# Shaping a minibinder around a tryptophan on a DUF1353 protein

A tryptophan, with its broad indole ring, is the landmark of this site on a DUF1353 domain-containing protein from Halomonas. It sits among leucines in a helical stretch, while another target helix adds hydrophobic side chains and arginines. The binder has 71 residues and three helices. None of the designs here was made or tested, so structures and binding effects alike are predictions.

Target sequence: MQVEIPHRLLTTRAPSDAPAPWARHATRWMVASTWVVIADGKRFEIPVGFVFDGSSVPRLLWWLWPPGYAPAWEAACFHDWCYAFGYRRVSKRFADDAFRSIMLRQGARPWIARIFHAAVSRFGRGGW

Starting binder: QEDEVMRLFFRFMRKAQRRILKAMGGSDDEDQASVEAAMARMSPKEYKKVKKENMKDFRKFVEKVLAIEAQ

The two are predicted to dock like this:
């Protein structure tokens, strides 16, 4: 999958009372400036105020690679959005492939990106 | 090669998930919802113990991957 990300994801700590049932962890982040992802020529605008925490990824992976693991950070944001809101615009496979491609673009080792992809492909559940 | 890495990872993953479920009673389904519920219910002591044991297995998995990649 071809991915373009014109500007880095900017985040802040999410307010503790932010209504985000898709983000189930104690520590949650919020998009601070509208974030653009272009995946296979399709443009996605992730809005300011979107709350994410990587809940679309099996929680065990965050034990292995702690929260804030830089190559997975942007991937987790886009993937959480796809699973929570984007599932009518993209397939689960598109979202899972994007996770791997965004990780590789951010310098992840190929085998680590493949592990995240395999885990979300097998265990991930979104709106589909 | 790549198929072997994924086979090793899913073997590790199953073992790690079963250890999590066993720590919380050993009778839950092995689906992700059950695993995550068990992780949320762990006391800080149980959490540290289970994580430490899973991390030992993870390090062994990583060593195997690095050996494959060195070929």

Each variant is built on the current lead, the best design so far, and compared with it. Substitutions always refer to the binder.

## F58L

What happens when Phe58 in helix 3 becomes leucine? The variant ranks far worse. Leucine still meets target Leu64 and Trp65, but elsewhere binder Val50 loses target Trp63, Met55 loses target Leu64, and Glu36 loses its hydrogen bond to the backbone of target Arg59. The local contacts alone do not explain so large a drop.

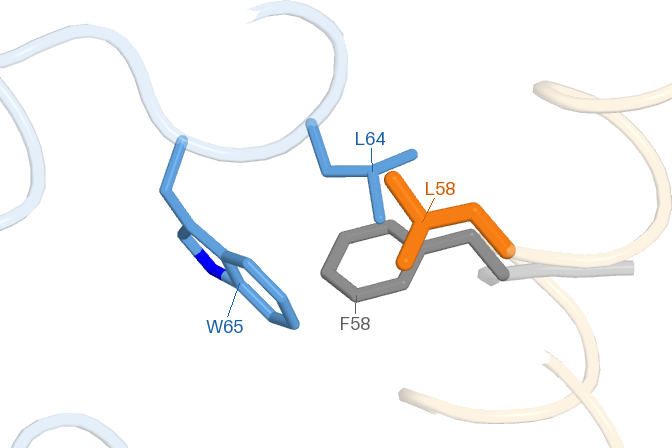
F58L beside target Leu64 and Trp65, with the old side chain gray, the new one orange and target residues blue. The close-ups each come from a single predicted structure, whose polar contacts are dashed; the description keeps to bonds found in a majority of the models.

## V50F

How does phenylalanine fare in place of Val50 in helix 3? It is predicted to be harmful. Either side chain touches target Trp63, but binder Glu36 loses its salt bridge to target Arg24, and Met55 leaves target Leu64. The larger ring may shift the fit in ways that new packing elsewhere cannot offset.

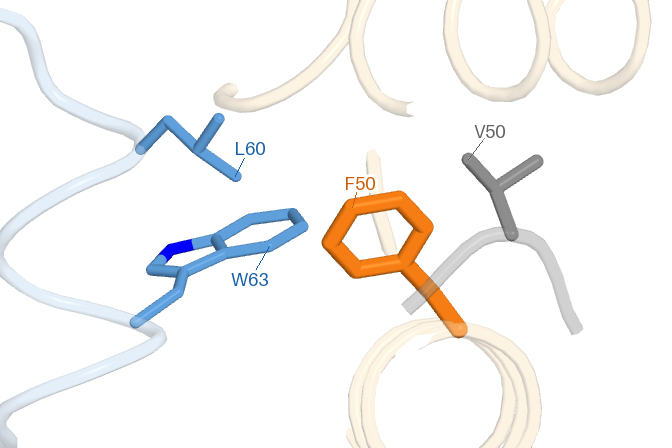
V50F with target Leu60 and Trp63.

## N54V

What does valine do in place of Asn54 in helix 3? The predicted effect is positive, and this variant becomes the current lead. Both residues lie against target Trp63. Valine plausibly suits the indole better because it covers the ring without burying a polar amide.

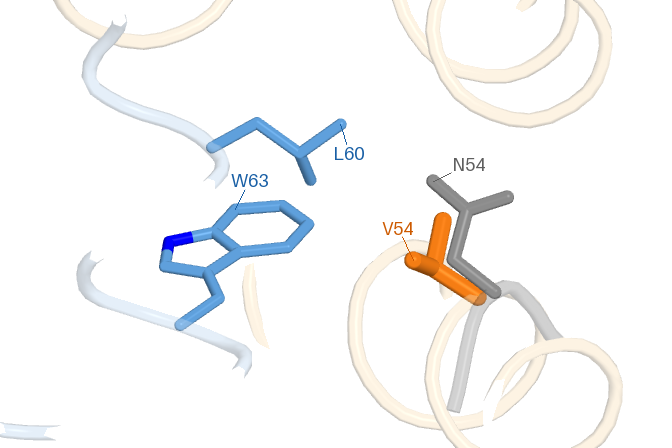
N54V near target Leu60 and Trp63.

## Q32M

Does it matter if Gln32 in helix 2 becomes methionine? The substitution is predicted to be neutral and is not kept. Both side chains rest on target Pro58 and Phe123, so the less polar one finds no new partner.

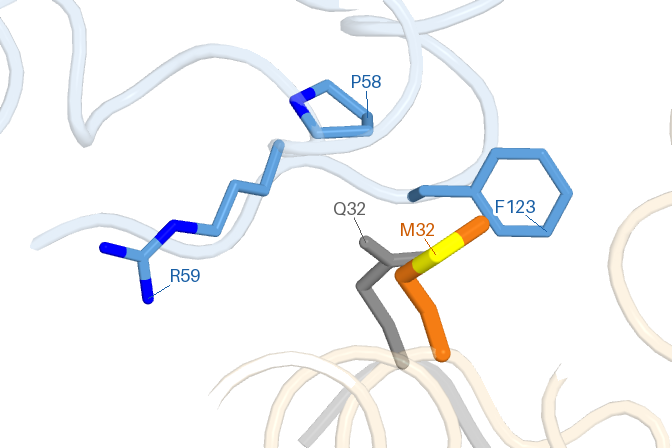
Q32M with target Pro58, Arg59 and Phe123.

## E2L and F9Y

What follows when helix 1 takes leucine at position 2 and tyrosine at position 9? The pair ranks worse. Leu2 reaches target Trp111 but gives up the salt bridge to Arg114. Tyr9 keeps target Ile115 while losing Leu64 and Trp65, and neighboring binder Phe10 loses its packing. The added hydroxyl may sit poorly among nonpolar groups, though either substitution could be responsible.

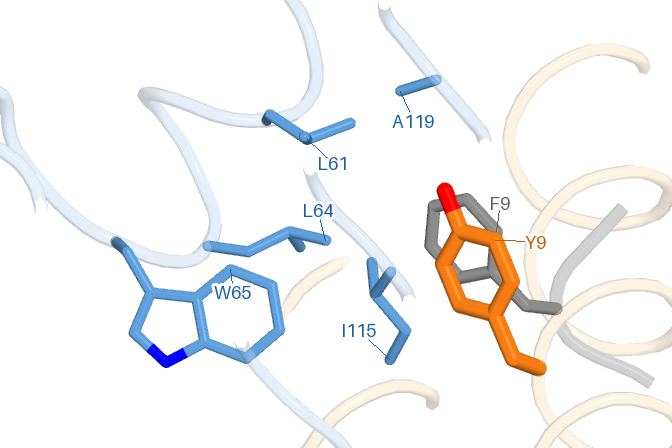
F9Y among target Leu61, Leu64, Trp65, Ile115 and Ala119.

## F10M

How does methionine compare with Phe10 in helix 1? It is predicted to be deleterious. Phenylalanine nestles against target Ala118, Arg122 and Phe123, whereas methionine only grazes Ala118. A flexible chain seems unable to replace the broad, flat ring.

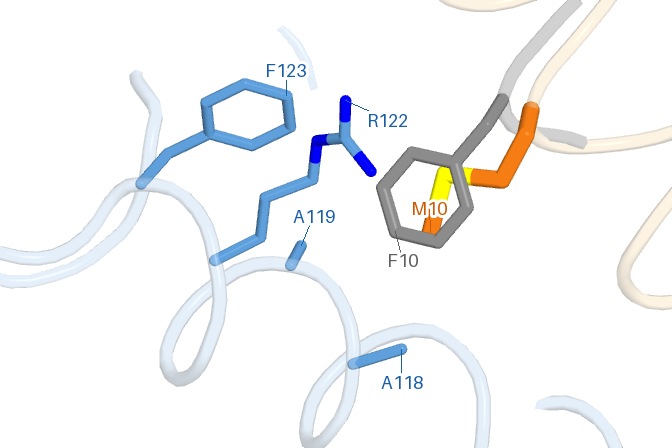
F10M with target Ala118, Ala119, Arg122 and Phe123.

## E2Q

What if Glu2, at the start of helix 1, becomes glutamine? This is predicted to be harmless, and the current lead stays. Glutamine still leans on target Arg114 without forming the salt bridge, which suggests that this charge pair contributes little.

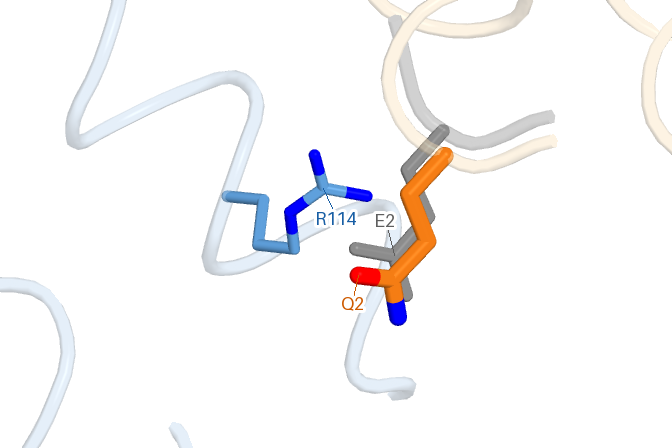
E2Q beside target Arg114.

## F10T and V54M

How do threonine at position 10 and methionine at position 54 fare together? Their predicted effect is strongly negative. Small, polar Thr10 merely brushes target Arg122, and binder Met6 loses target Arg114 and Ile115. Met54 keeps target Trp63 and adds Leu60. Losing the ring probably contributes, given F10M, but the two effects are not separated.

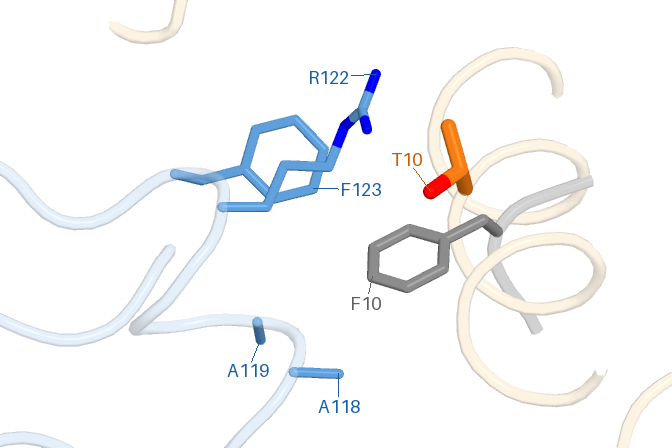
F10T with target Ala118, Ala119, Arg122 and Phe123.

## F9R and F61Q

What comes of arginine at position 9 in helix 1 and glutamine at position 61 in helix 3? The variant ranks far worse. In the current lead, Phe9 touches target Leu64, Trp65 and Ile115, while Phe61 covers target Trp111 and Ile115. The variant cannot be placed reliably, so its contacts are unknown. Charged and polar groups probably suit this hydrophobic patch poorly.

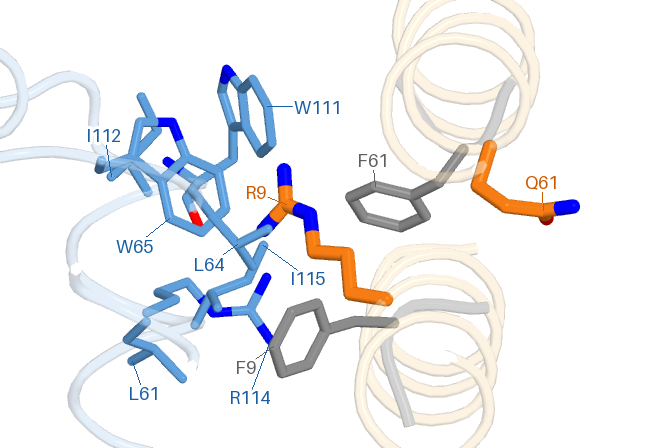
F9R and F61Q laid onto the earlier design's pose, near target Leu64, Trp65, Trp111 and Ile115.

## F58K

And if binder Phe58 becomes lysine? The variant ranks about the same and is not adopted. Lysine keeps the packing against target Leu64 and Trp65 and adds a hydrogen bond to the Leu64 backbone. Its long chain and amino group may compensate for the ring in a way that shorter leucine cannot.

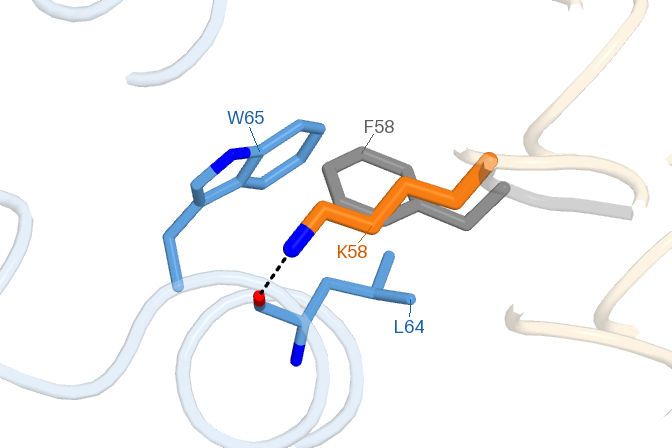
F58K beside target Leu64 and Trp65.

## Y47E

What is the effect of glutamate in place of Tyr47 in helix 3? It is predicted to be beneficial and joins N54V in the current lead. Glu47 loses tyrosine's hydrogen bond to target Trp63 but still touches the ring. Meanwhile binder Met42 reaches that tryptophan, and Glu36 gains a salt bridge to target Arg59, so the benefit may be indirect.

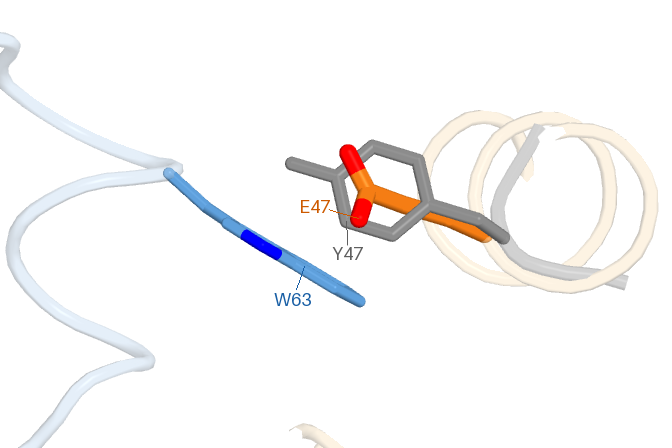
Y47E next to target Trp63.

## E36D

Does shortening Glu36 in helix 2 to aspartate make a difference? The predicted effect is neutral, and glutamate stays. Aspartate loses the salt bridge to target Arg59 but still touches that residue and hydrogen-bonds to its backbone. The salt bridge therefore looks dispensable.

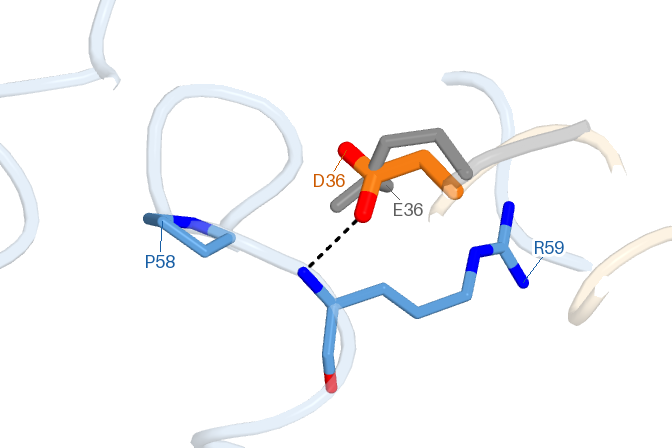
E36D with target Pro58 and Arg59.

## F9Y and F10L

What happens when the adjacent phenylalanines of helix 1 become tyrosine and leucine? The pair is predicted to be very harmful. Tyr9 holds target Ile115 but loses Leu64, and Leu10 makes no lasting target contact. Binder Met13 and Ala16 also lose target Phe123 and Leu60, respectively, suggesting that the disturbance spreads along the helix.

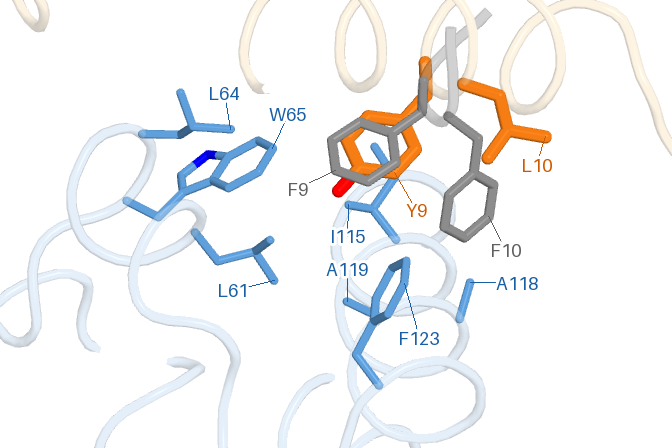
F9Y and F10L near target Leu64, Ile115, Ala118 and Phe123.

## M6I and M39Y

How does the binder respond to isoleucine at position 6 in helix 1 and tyrosine at position 39 in helix 2? It ranks better, and both substitutions enter the current lead. Ile6 retains methionine's contacts with target Arg114 and Ile115 and adds Ala118. Tyr39 keeps target Arg59 and Trp63, and also packs against Leu60 and hydrogen-bonds to its backbone. Either or both could account for the gain, which comes even though binder Glu36 loses its salt bridge to target Arg59.

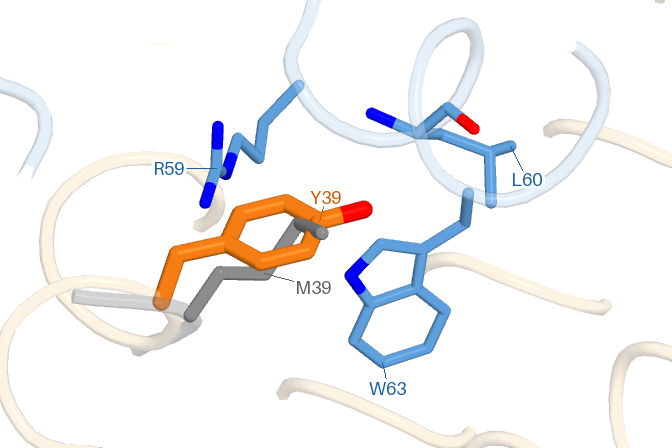
M39Y with target Arg59, Leu60 and Trp63.

## F9H and Q32R

What do histidine at position 9 and arginine at position 32 bring? Together they are predicted to be strongly deleterious. His9 keeps target Ile115 but loses Leu61, Leu64 and Trp65. Arg32 hydrogen-bonds to the backbone of target Phe123, yet sits close to the like charge of target Arg24. Lost packing and repulsion may both contribute.

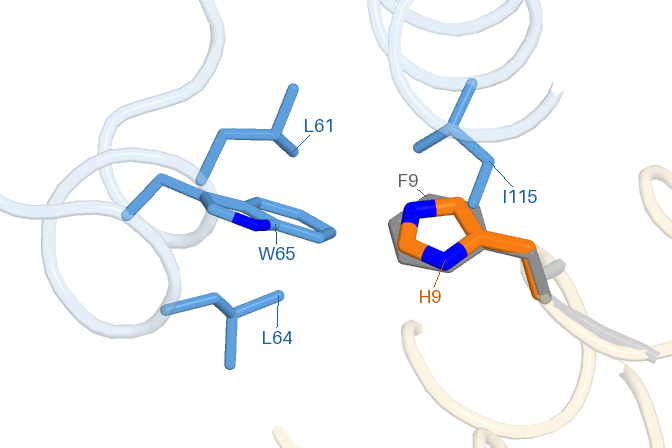
F9H among target Leu61, Leu64, Trp65 and Ile115.

## Y39R

How does arginine compare with the binder's new Tyr39? It ranks far worse. Arginine still lies against target Arg59 and Trp63, but both the packing and the backbone hydrogen bond with Leu60 disappear. Placing a positive charge beside target Arg59 may add to the cost.

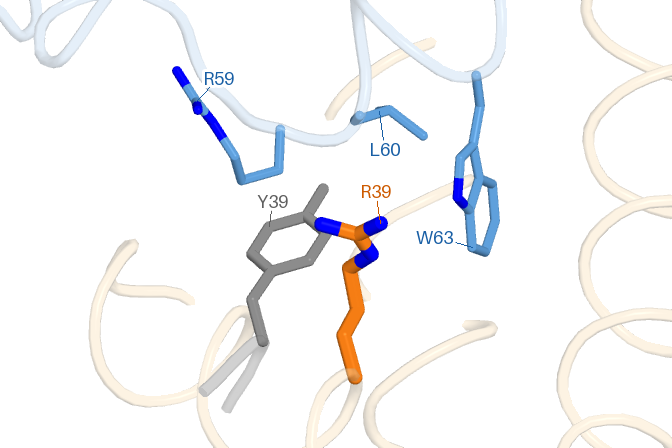
Y39R with target Arg59, Leu60 and Trp63.

## I6T

What if binder Ile6 becomes threonine? The predicted effect is negative. Isoleucine spans target Arg114, Ile115 and Ala118, while threonine only skims Ala118. Both branch at the beta carbon, so nonpolar bulk appears to matter more than branching.

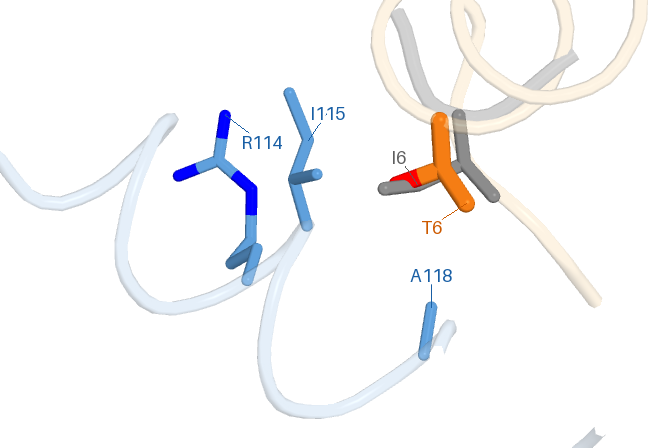
I6T beside target Arg114, Ile115 and Ala118.

## F10L

What does leucine at position 10 do on its own? It is predicted to be harmful. Phenylalanine's packing against target Ala118, Ala119, Arg122 and Phe123 dwindles to a faint touch on Phe123. As with methionine, being hydrophobic seems insufficient without the ring's shape.

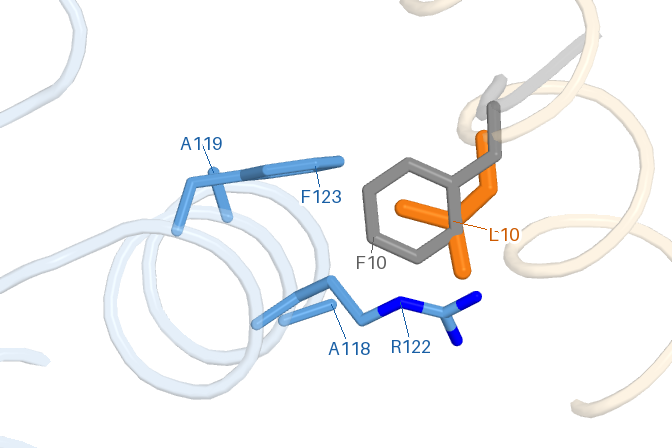
F10L with target Ala118, Ala119, Arg122 and Phe123.

## E36Q

How does glutamine fare in place of binder Glu36? The variant ranks worse. The hydrogen bond to the backbone of target Arg59 is lost, leaving only a marginal contact with target Arg24, and binder Tyr39 stops packing against target Leu60. Since aspartate preserves the bond, a carboxylate seems the better acceptor here.

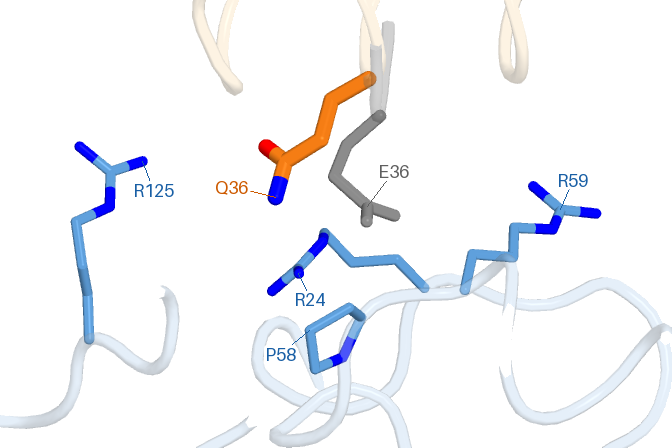
E36Q among target Arg24, Pro58, Arg59 and Arg125.

## The resulting design

The best design overall carries M6I, M39Y, Y47E and N54V. It ranks far better than the start, and its interface is predicted with confidence.

Final binder: QEDEVIRLFFRFMRKAQRRILKAMGGSDDEDQASVEAAYARMSPKEEKKVKKEVMKDFRKFVEKVLAIEAQ

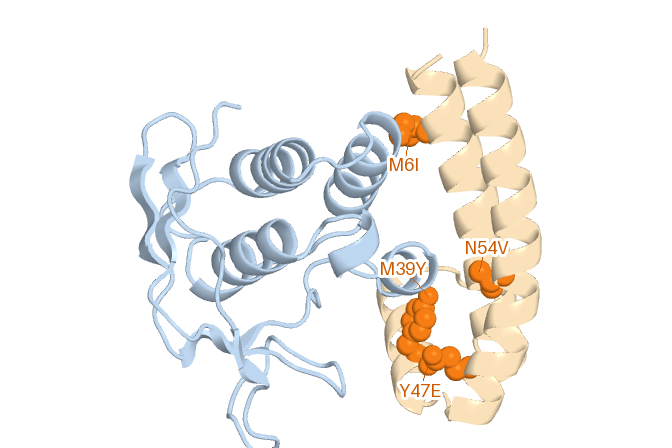
The whole final complex, with the target pale blue, the binder pale orange and side chains that differ from the start as orange spheres.

## What this target wants from a binder

On helix 1, the predictions favor substantial nonpolar side chains. Ile6 covers target Arg114, Ile115 and Ala118, and Phe10 supplies a ring beside target Arg122 and Phe123 that neither methionine nor leucine replaces. Phe9 bridges target Leu64 and Ile115. Every variant that alters it ranks worse, although each also carries another substitution.

Around target Trp63, the predictions favor tyrosine at position 39, valine at 54, valine over phenylalanine at 50, and glutamate over tyrosine at 47. Position 36 is best served by a carboxylate that can reach the backbone of target Arg59. Position 58 accepts phenylalanine or lysine, while Gln2 and Met32 are each tolerated.

The choices to avoid, by these predictions, are a small polar residue at 6, loss of the ring at 10, arginine at 39, leucine at 58 and, less certainly, polar replacements for binder Phe9 and Phe61. Close packing and hydrogen bonds to the target's backbone appear to count for more than salt bridges to its arginines.